A nanobody against the molybdopterin synthase sulfur carrier subunit

The target is a bacterial molybdopterin synthase sulfur carrier subunit: MTVKVNISYFAWLRERAGVETEQFETSAQTPAQLWTELDARHDFNTERRHLKVAVNDAFSSWDASLADGDRIVFIPPVSGG

The starting nanobody, numbered sequentially along its chain, is: DVQLVESGGGLVQAGGSLRLSCAASGFTFSDNYMYWGRQAPGKGREWVSGINAGRGRTAYASSVKGRFTISRDNAKNTLYLQMNNLKPEDTALYYCVKEPEGDGKSRTYSFEDNYWGQGTQVTVSS

The predicted pose of the binder on its target:
Amino acid sequence: MTVKVNISYFAWLRERAGVETEQFETSAQTPAQLWTELDARHDFNTERRHLKVAVNDAFSSWDASLADGDRIVFIPPVSGG
Amino acid sequence: DVQLVESGGGLVQAGGSLRLSCAASGFTFSDNYMYWGRQAPGKGREWVSGINAGRGRTAYASSVKGRFTISRDNAKNTLYLQMNNLKPEDTALYYCVKEPEGDGKSRTYSFEDNYWGQGTQVTVSS
Repeated sequence: MTVKVNISYFAWLRERAGVETEQFETSAQTPAQLWTELDARHDFNTERRHLKVAVNDAFSSWDASLADGDRIVFIPPVSGG
Repeated sequence: DVQLVESGGGLVQAGGSLRLSCAASGFTFSDNYMYWGRQAPGKGREWVSGINAGRGRTAYASSVKGRFTISRDNAKNTLYLQMNNLKPEDTALYYCVKEPEGDGKSRTYSFEDNYWGQGTQVTVSS
């Protein structure tokens, strides 16, 4: 079973992905599974422990259930500056 | 004319192993992220494992991690999936998959827009 989600990349993730946003059909059921797929796809070379994830404008657990139409944002840690 | 030809499927008992191959042509294989998808009877298609062109970074669906190993041989334009400790739930038609080229703006990626091979059947008996 697949869902279509809308992904926005923040900061250097956007540069590495080569796109600002993408709509992505995935069989991933959680943000953790989704990141696994996207990390390989875009070669972000970043473990998810270094990121936060937001789903529909709220910070989310990595084990939350994804739903069709969800808006997903992957956020690297803020450096304080 | 992208072509992807899978092989290596078959009937195997639970606990057994198979190695799938995908011969690719019609694009610069070494520059492309490649993945294996599968479709079990009566279910939708799912992403199984992917491998990037650059550093060869690999990733696996949780249902197969530790049992499957994706690899590529860029000199032979061939993608591989080593499947160990096979389970009845791994029974599916397995596909080699290439995504379309991006245009540098917003992208839409759906399974319909990808390039899929004809698939190779894996059947795992209990």

Every structure and outcome described here comes from a computational prediction, and none from an experiment.

The first round changes Y to H at position 109, in the binder's CDR3 loop. Y109 rests against target E22, F24 and R41 and forms backbone hydrogen bonds with Q23 and E25. With this change applied, predicted binding is maintained, and the starting design stays the running best. H109 keeps those contacts and adds hydrogen bonds to E22 and R41, so a smaller, more polar ring appears to serve about equally well.

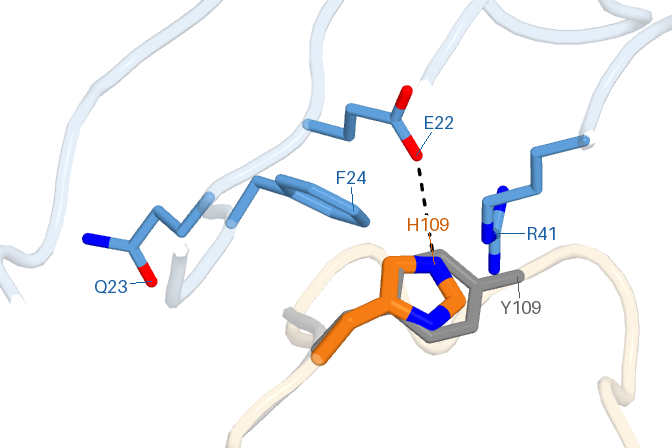
Y to H at position 109, with the old side chain gray, the new one orange, and target E22, Q23, F24 and R41 blue. Only one of the repeated predictions is pictured each time, with dashes for its possible hydrogen bonds; the text counts only contacts that most of the models share.

The second round changes Y to W at position 109, replacing the same ring beside target E22, F24 and R41. The outcome is a large loss of predicted binding. The variant cannot be placed reliably on the target, perhaps because the double ring is too bulky for this site.

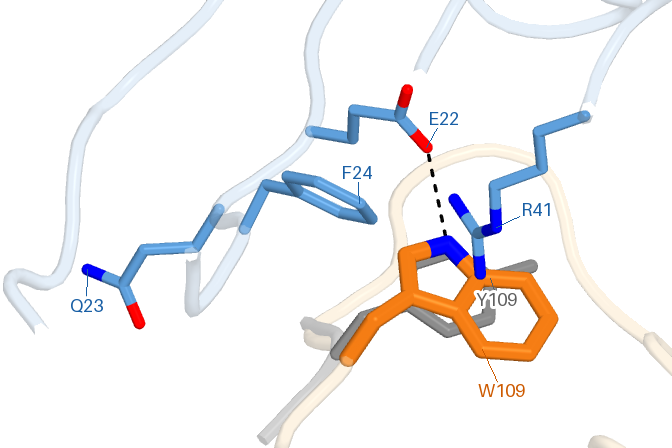
Y to W at position 109, with target E22, Q23, F24 and R41.

Round three changes Y to F at position 33, in CDR1, where the tyrosine lies against target A40 and R41. In terms of modelled binding, this is a long step backward from the running best, and no dependable complex emerges. Only the hydroxyl has been removed, which suggests that it matters, although the contacts of Y33 do not show why.

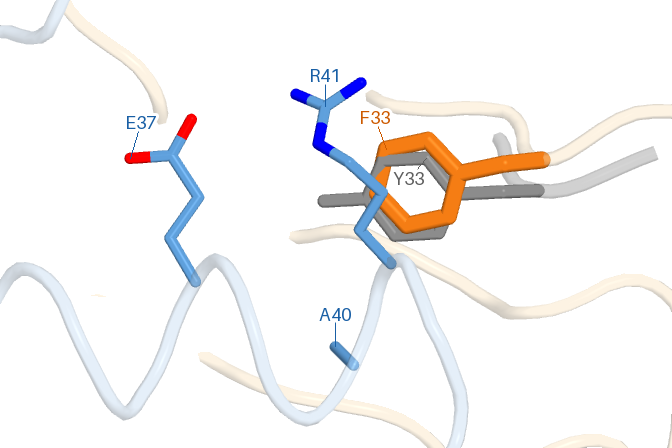
Y to F at position 33, with target E37, A40 and R41.

Round four changes Y to W at position 33, again at the contact with target A40 and R41. The variant is predicted to be a far worse binder than the running best. Its placement is uncertain, but the result implies that aromatic character alone is not enough here.

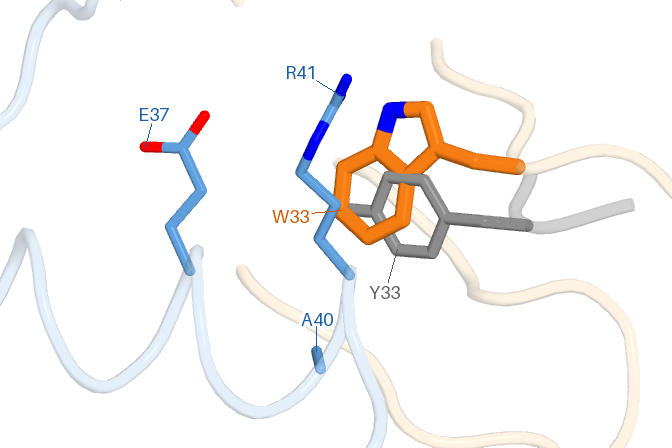
Y to W at position 33, with target E37, A40 and R41.

Round five combines Y to K at position 33 with F to P at position 111. Y33 meets target A40 and R41, while F111, in CDR3, touches T2 and E25 and makes a backbone hydrogen bond to E25. With both applied, computed binding is sharply reduced, leaving no trustworthy geometry. Lysine lacks the ring and proline cannot donate a backbone hydrogen bond, so either could be responsible.

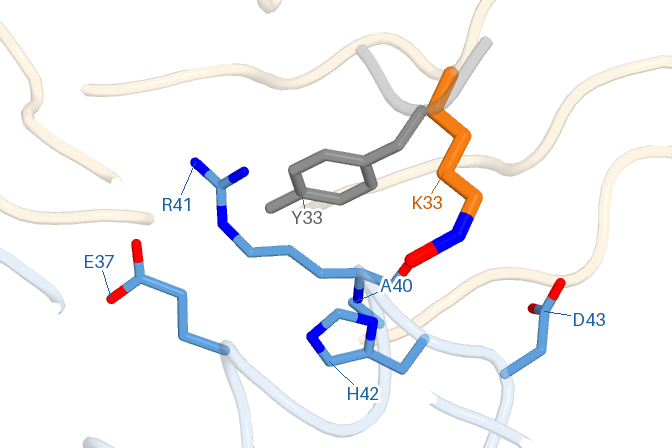
Y to K at position 33, with target E37, A40, R41, H42 and D43.

Round six pairs G to Q at position 50, in CDR2, with F to R at position 111. G50 only grazes target A40, and F111 lies on T2 and E25. The predicted outcome is a severe loss of binding, with no clear binding mode. Glutamine may crowd the interface, or arginine may replace the ring poorly despite the nearby acid; the two effects cannot be separated.

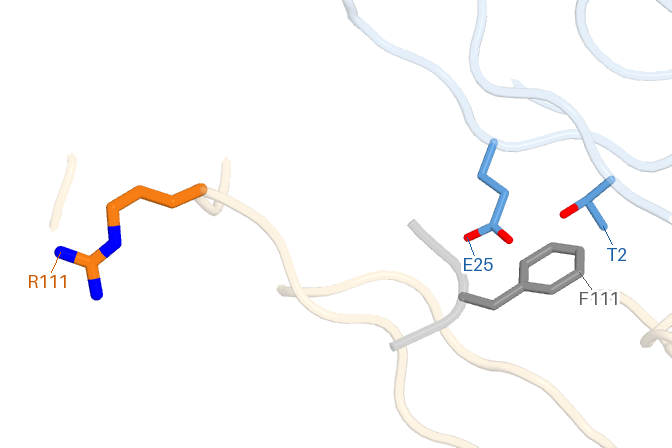
F to R at position 111, with the variant laid onto the earlier design's pose beside target T2 and E25.

Round seven joins Y to F at position 33, next to target A40 and R41, with T to N at position 108, a CDR3 residue touching target Q23. For predicted binding, the pair is a major step backward, and the arrangement of the complex is uncertain. F33 already fares badly alone, so this says little about N108.

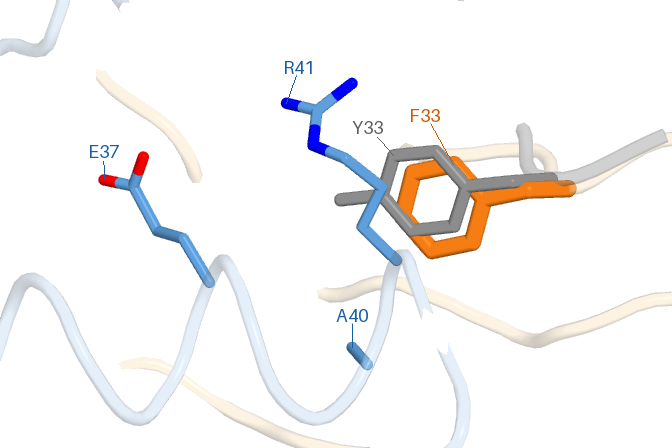
Y to F at position 33, shown beside target E37, A40 and R41.

Round eight changes S to Y at position 106, in CDR3, where the serine hydrogen-bonds to target T21. The variant is modelled as a better binder than the running best and takes its place. Y106 trades the hydrogen bond for packing against T21, and the binder's neighbouring K105 gains backbone hydrogen bonding, packing and a salt bridge with target E20. The ring probably helps this part of the loop settle along the target's strand.

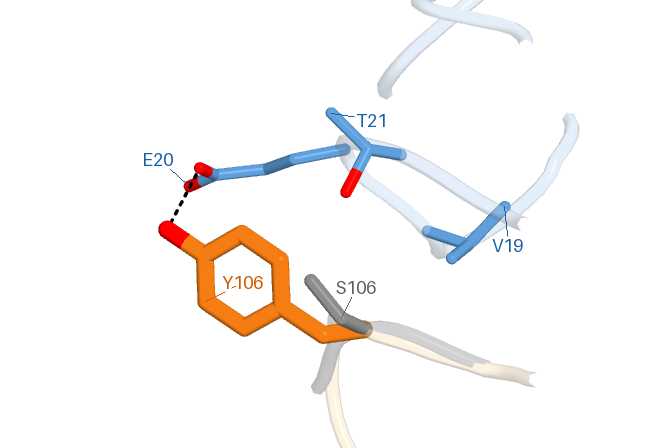
S to Y at position 106, with target V19, E20 and T21.

Round nine changes A to V at position 59, in CDR2, where the alanine sits against T36 on a target helix. With valine in place, expected binding is greatly reduced. No reliable structure results, and a plausible reading is that the space takes a methyl group but not a branched side chain.

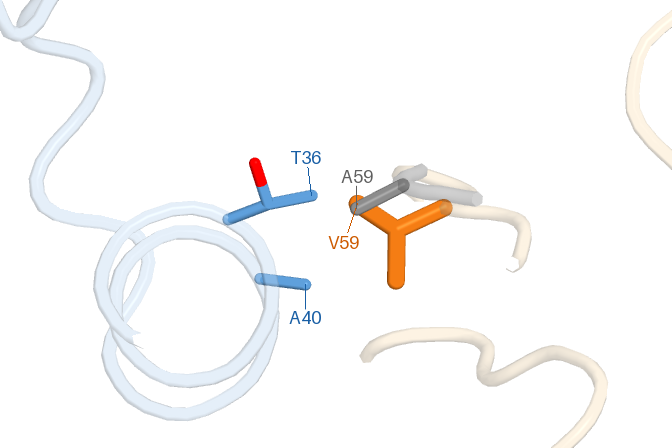
A to V at position 59, with target T36 and A40.

Round ten combines Y to H at position 106, which contacts target T21, with F to A at position 111, which contacts T2 and E25. The outcome is a large loss of computed binding, and the binder's position is left unresolved. Both changes remove packing surface, but neither is tested alone.

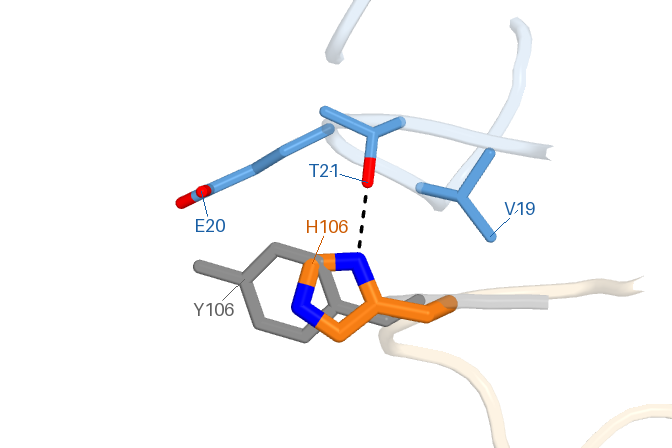
Y to H at position 106, with target V19, E20 and T21.

Round eleven makes two CDR3 changes, D to S at position 103 and E to D at position 112. D103 has no lasting contact with the target, and E112 only brushes target E25. In terms of predicted binding, the pair is an improvement over the running best, and both are carried forward. The new residues are just as peripheral, so contacts do not explain the gain. Less negative charge facing an acidic surface, or a shift in loop shape, might contribute.

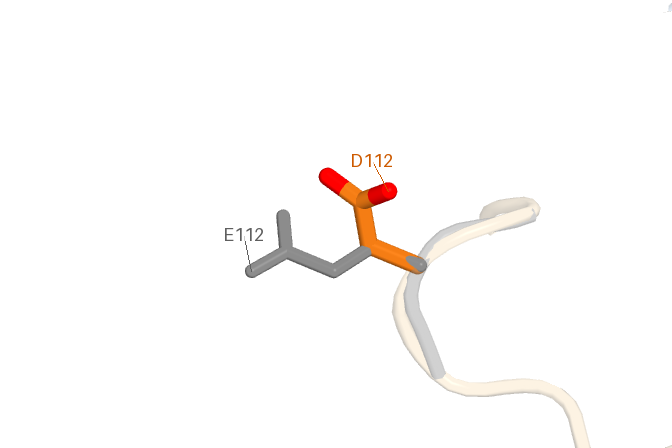
E to D at position 112, with no target residue near enough to be drawn.

Round twelve changes T to I at position 108, where the threonine leans on target Q23. This variant is predicted to bind better and becomes the running best. I108 keeps the Q23 contact, and the binder's framework residue W47 picks up packing against target T36, a contact also seen in the starting design. Isoleucine retains the branching that suits an extended strand and probably covers the methylene groups of Q23 more fully.

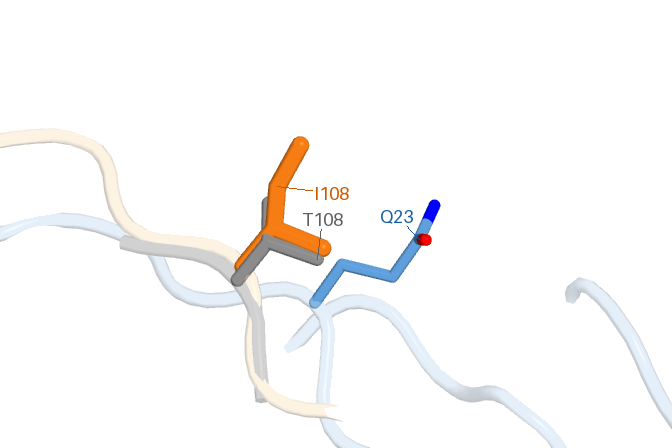
T to I at position 108, with target Q23.

Round thirteen changes E to H at position 99, in CDR3, where the glutamate lies against target R41 and forms a salt bridge with it. With this change applied, modelled binding is strongly reduced. H99 touches target F24 and R41 and hydrogen-bonds to R41, as the binder's Y109 now does too. These added contacts apparently cannot make up for the lost charge pair.

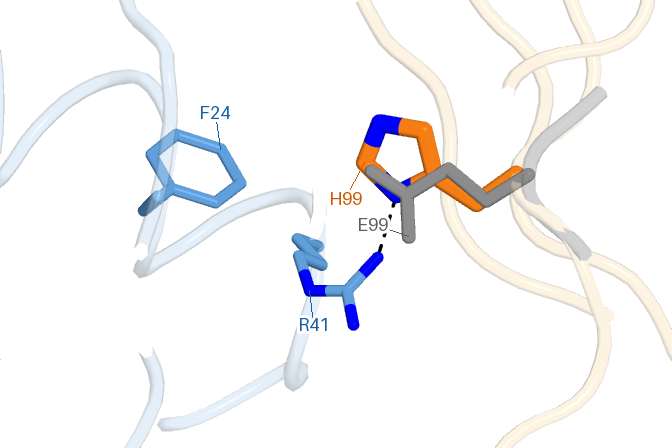
E to H at position 99, with target F24 and R41.

Round fourteen changes Y back to S at position 106, where the ring rests on target T21. The outcome is a loss of predicted binding. Serine recovers its hydrogen bond to T21, which supports the inference that broad packing is worth more here than that polar contact.

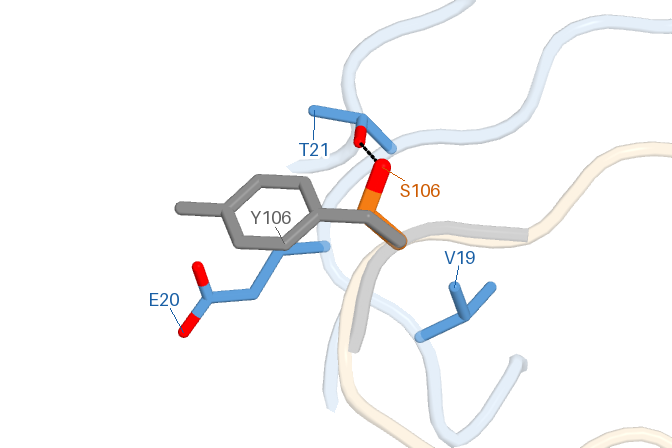
Y to S at position 106, with target V19, E20 and T21.

Round fifteen changes Y to E at position 33, whose ring adjoins target A40 and R41. In terms of computed binding, this falls far behind the running best and gives no credible complex. An acid could in principle pair with R41, but it gives up the ring and may be repelled by target E37 and D43.

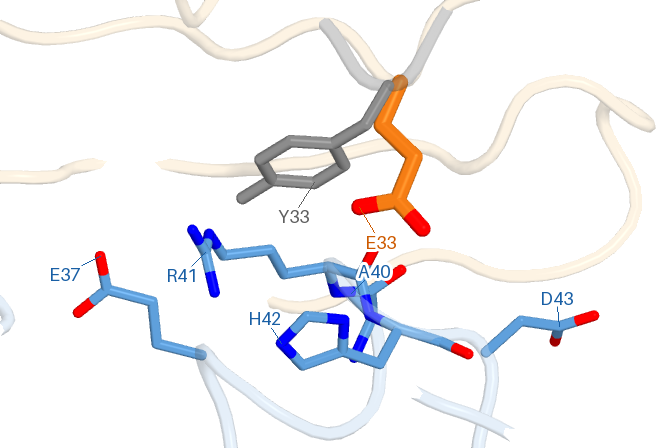
Y to E at position 33, with the variant laid onto the earlier design's pose beside target E37, A40, R41, H42 and D43.

Round sixteen changes E to Q at position 99, the salt-bridge partner of target R41. The variant is expected to be a much worse binder than the running best. Q99 keeps only a hydrogen bond to R41. Because glutamine is nearly the same shape as glutamate, the negative charge is probably what counts.

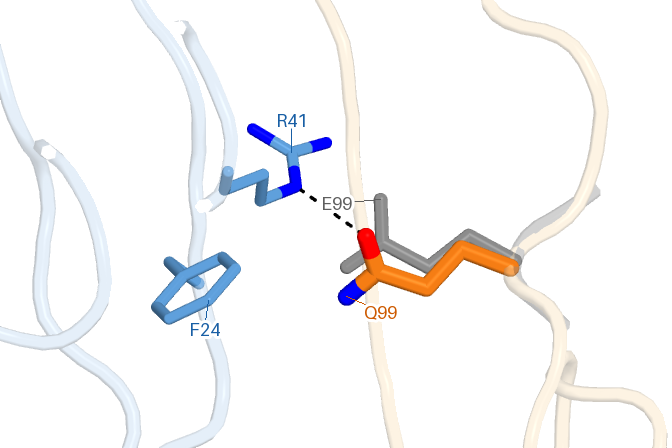
E to Q at position 99, with target F24 and R41.

Round seventeen applies Y to W at position 109 to the current running best, in which Y109 still meets target E22, F24 and R41. With tryptophan in place, predicted binding is greatly reduced. W109 preserves the packing and backbone bonds and adds a hydrogen bond to E22, but the binder's R107 loses its hydrogen bond to the backbone of target G18. The larger ring may fit only by disturbing the rest of the loop.

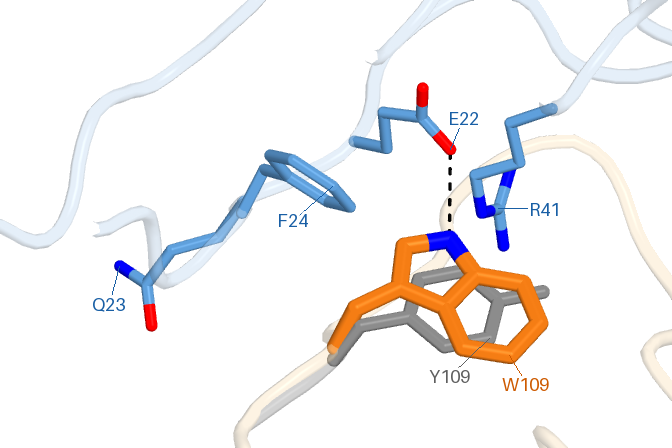
Y to W at position 109, shown beside target E22, Q23, F24 and R41.

The best design overall comes from round twelve. It carries S103, Y106, I108 and D112, has a confidently modelled interface, and is predicted to bind far better than the start. Its sequence is: DVQLVESGGGLVQAGGSLRLSCAASGFTFSDNYMYWGRQAPGKGREWVSGINAGRGRTAYASSVKGRFTISRDNAKNTLYLQMNNLKPEDTALYYCVKEPEGSGKYRIYSFDDNYWGQGTQVTVSS

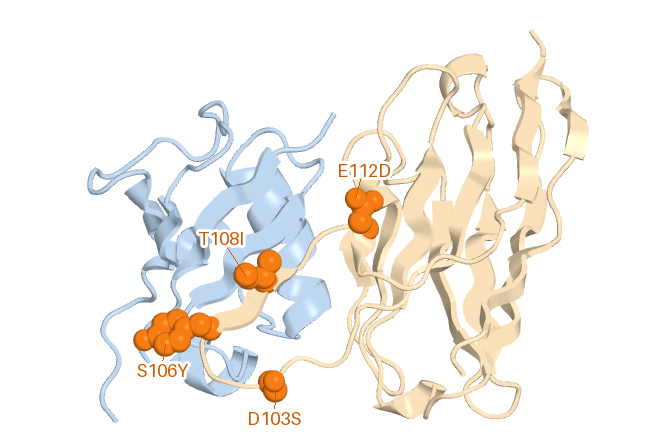
The whole final complex, with the target pale blue, the binder pale orange, and side chains that differ from the start as orange spheres.

The predictions favor a binder whose CDR3 runs along target E20 to E25, held by backbone hydrogen bonds from K105, R107, Y109 and F111. Along this stretch they prefer side chains with more packing surface: tyrosine over serine at 106 and isoleucine over threonine at 108. Position 109 takes a single ring, either tyrosine or histidine, and S103 and D112 are supported only as a pair. Against the target's helix, the predictions favor a negative charge at binder position 99 for R41, tyrosine at 33 for A40 and R41, and a small residue at 59 for T36. The binder's W47, N52 and R57 add contacts nearby but are untested.

The changes to avoid are tryptophan at 109, histidine or glutamine at 99, valine at 59 and every replacement tried at 33. F111 is prudent to keep, although it is only ever changed alongside another residue. In these models, an extra hydrogen bond does not compensate for a lost charge pair or a poorer fit.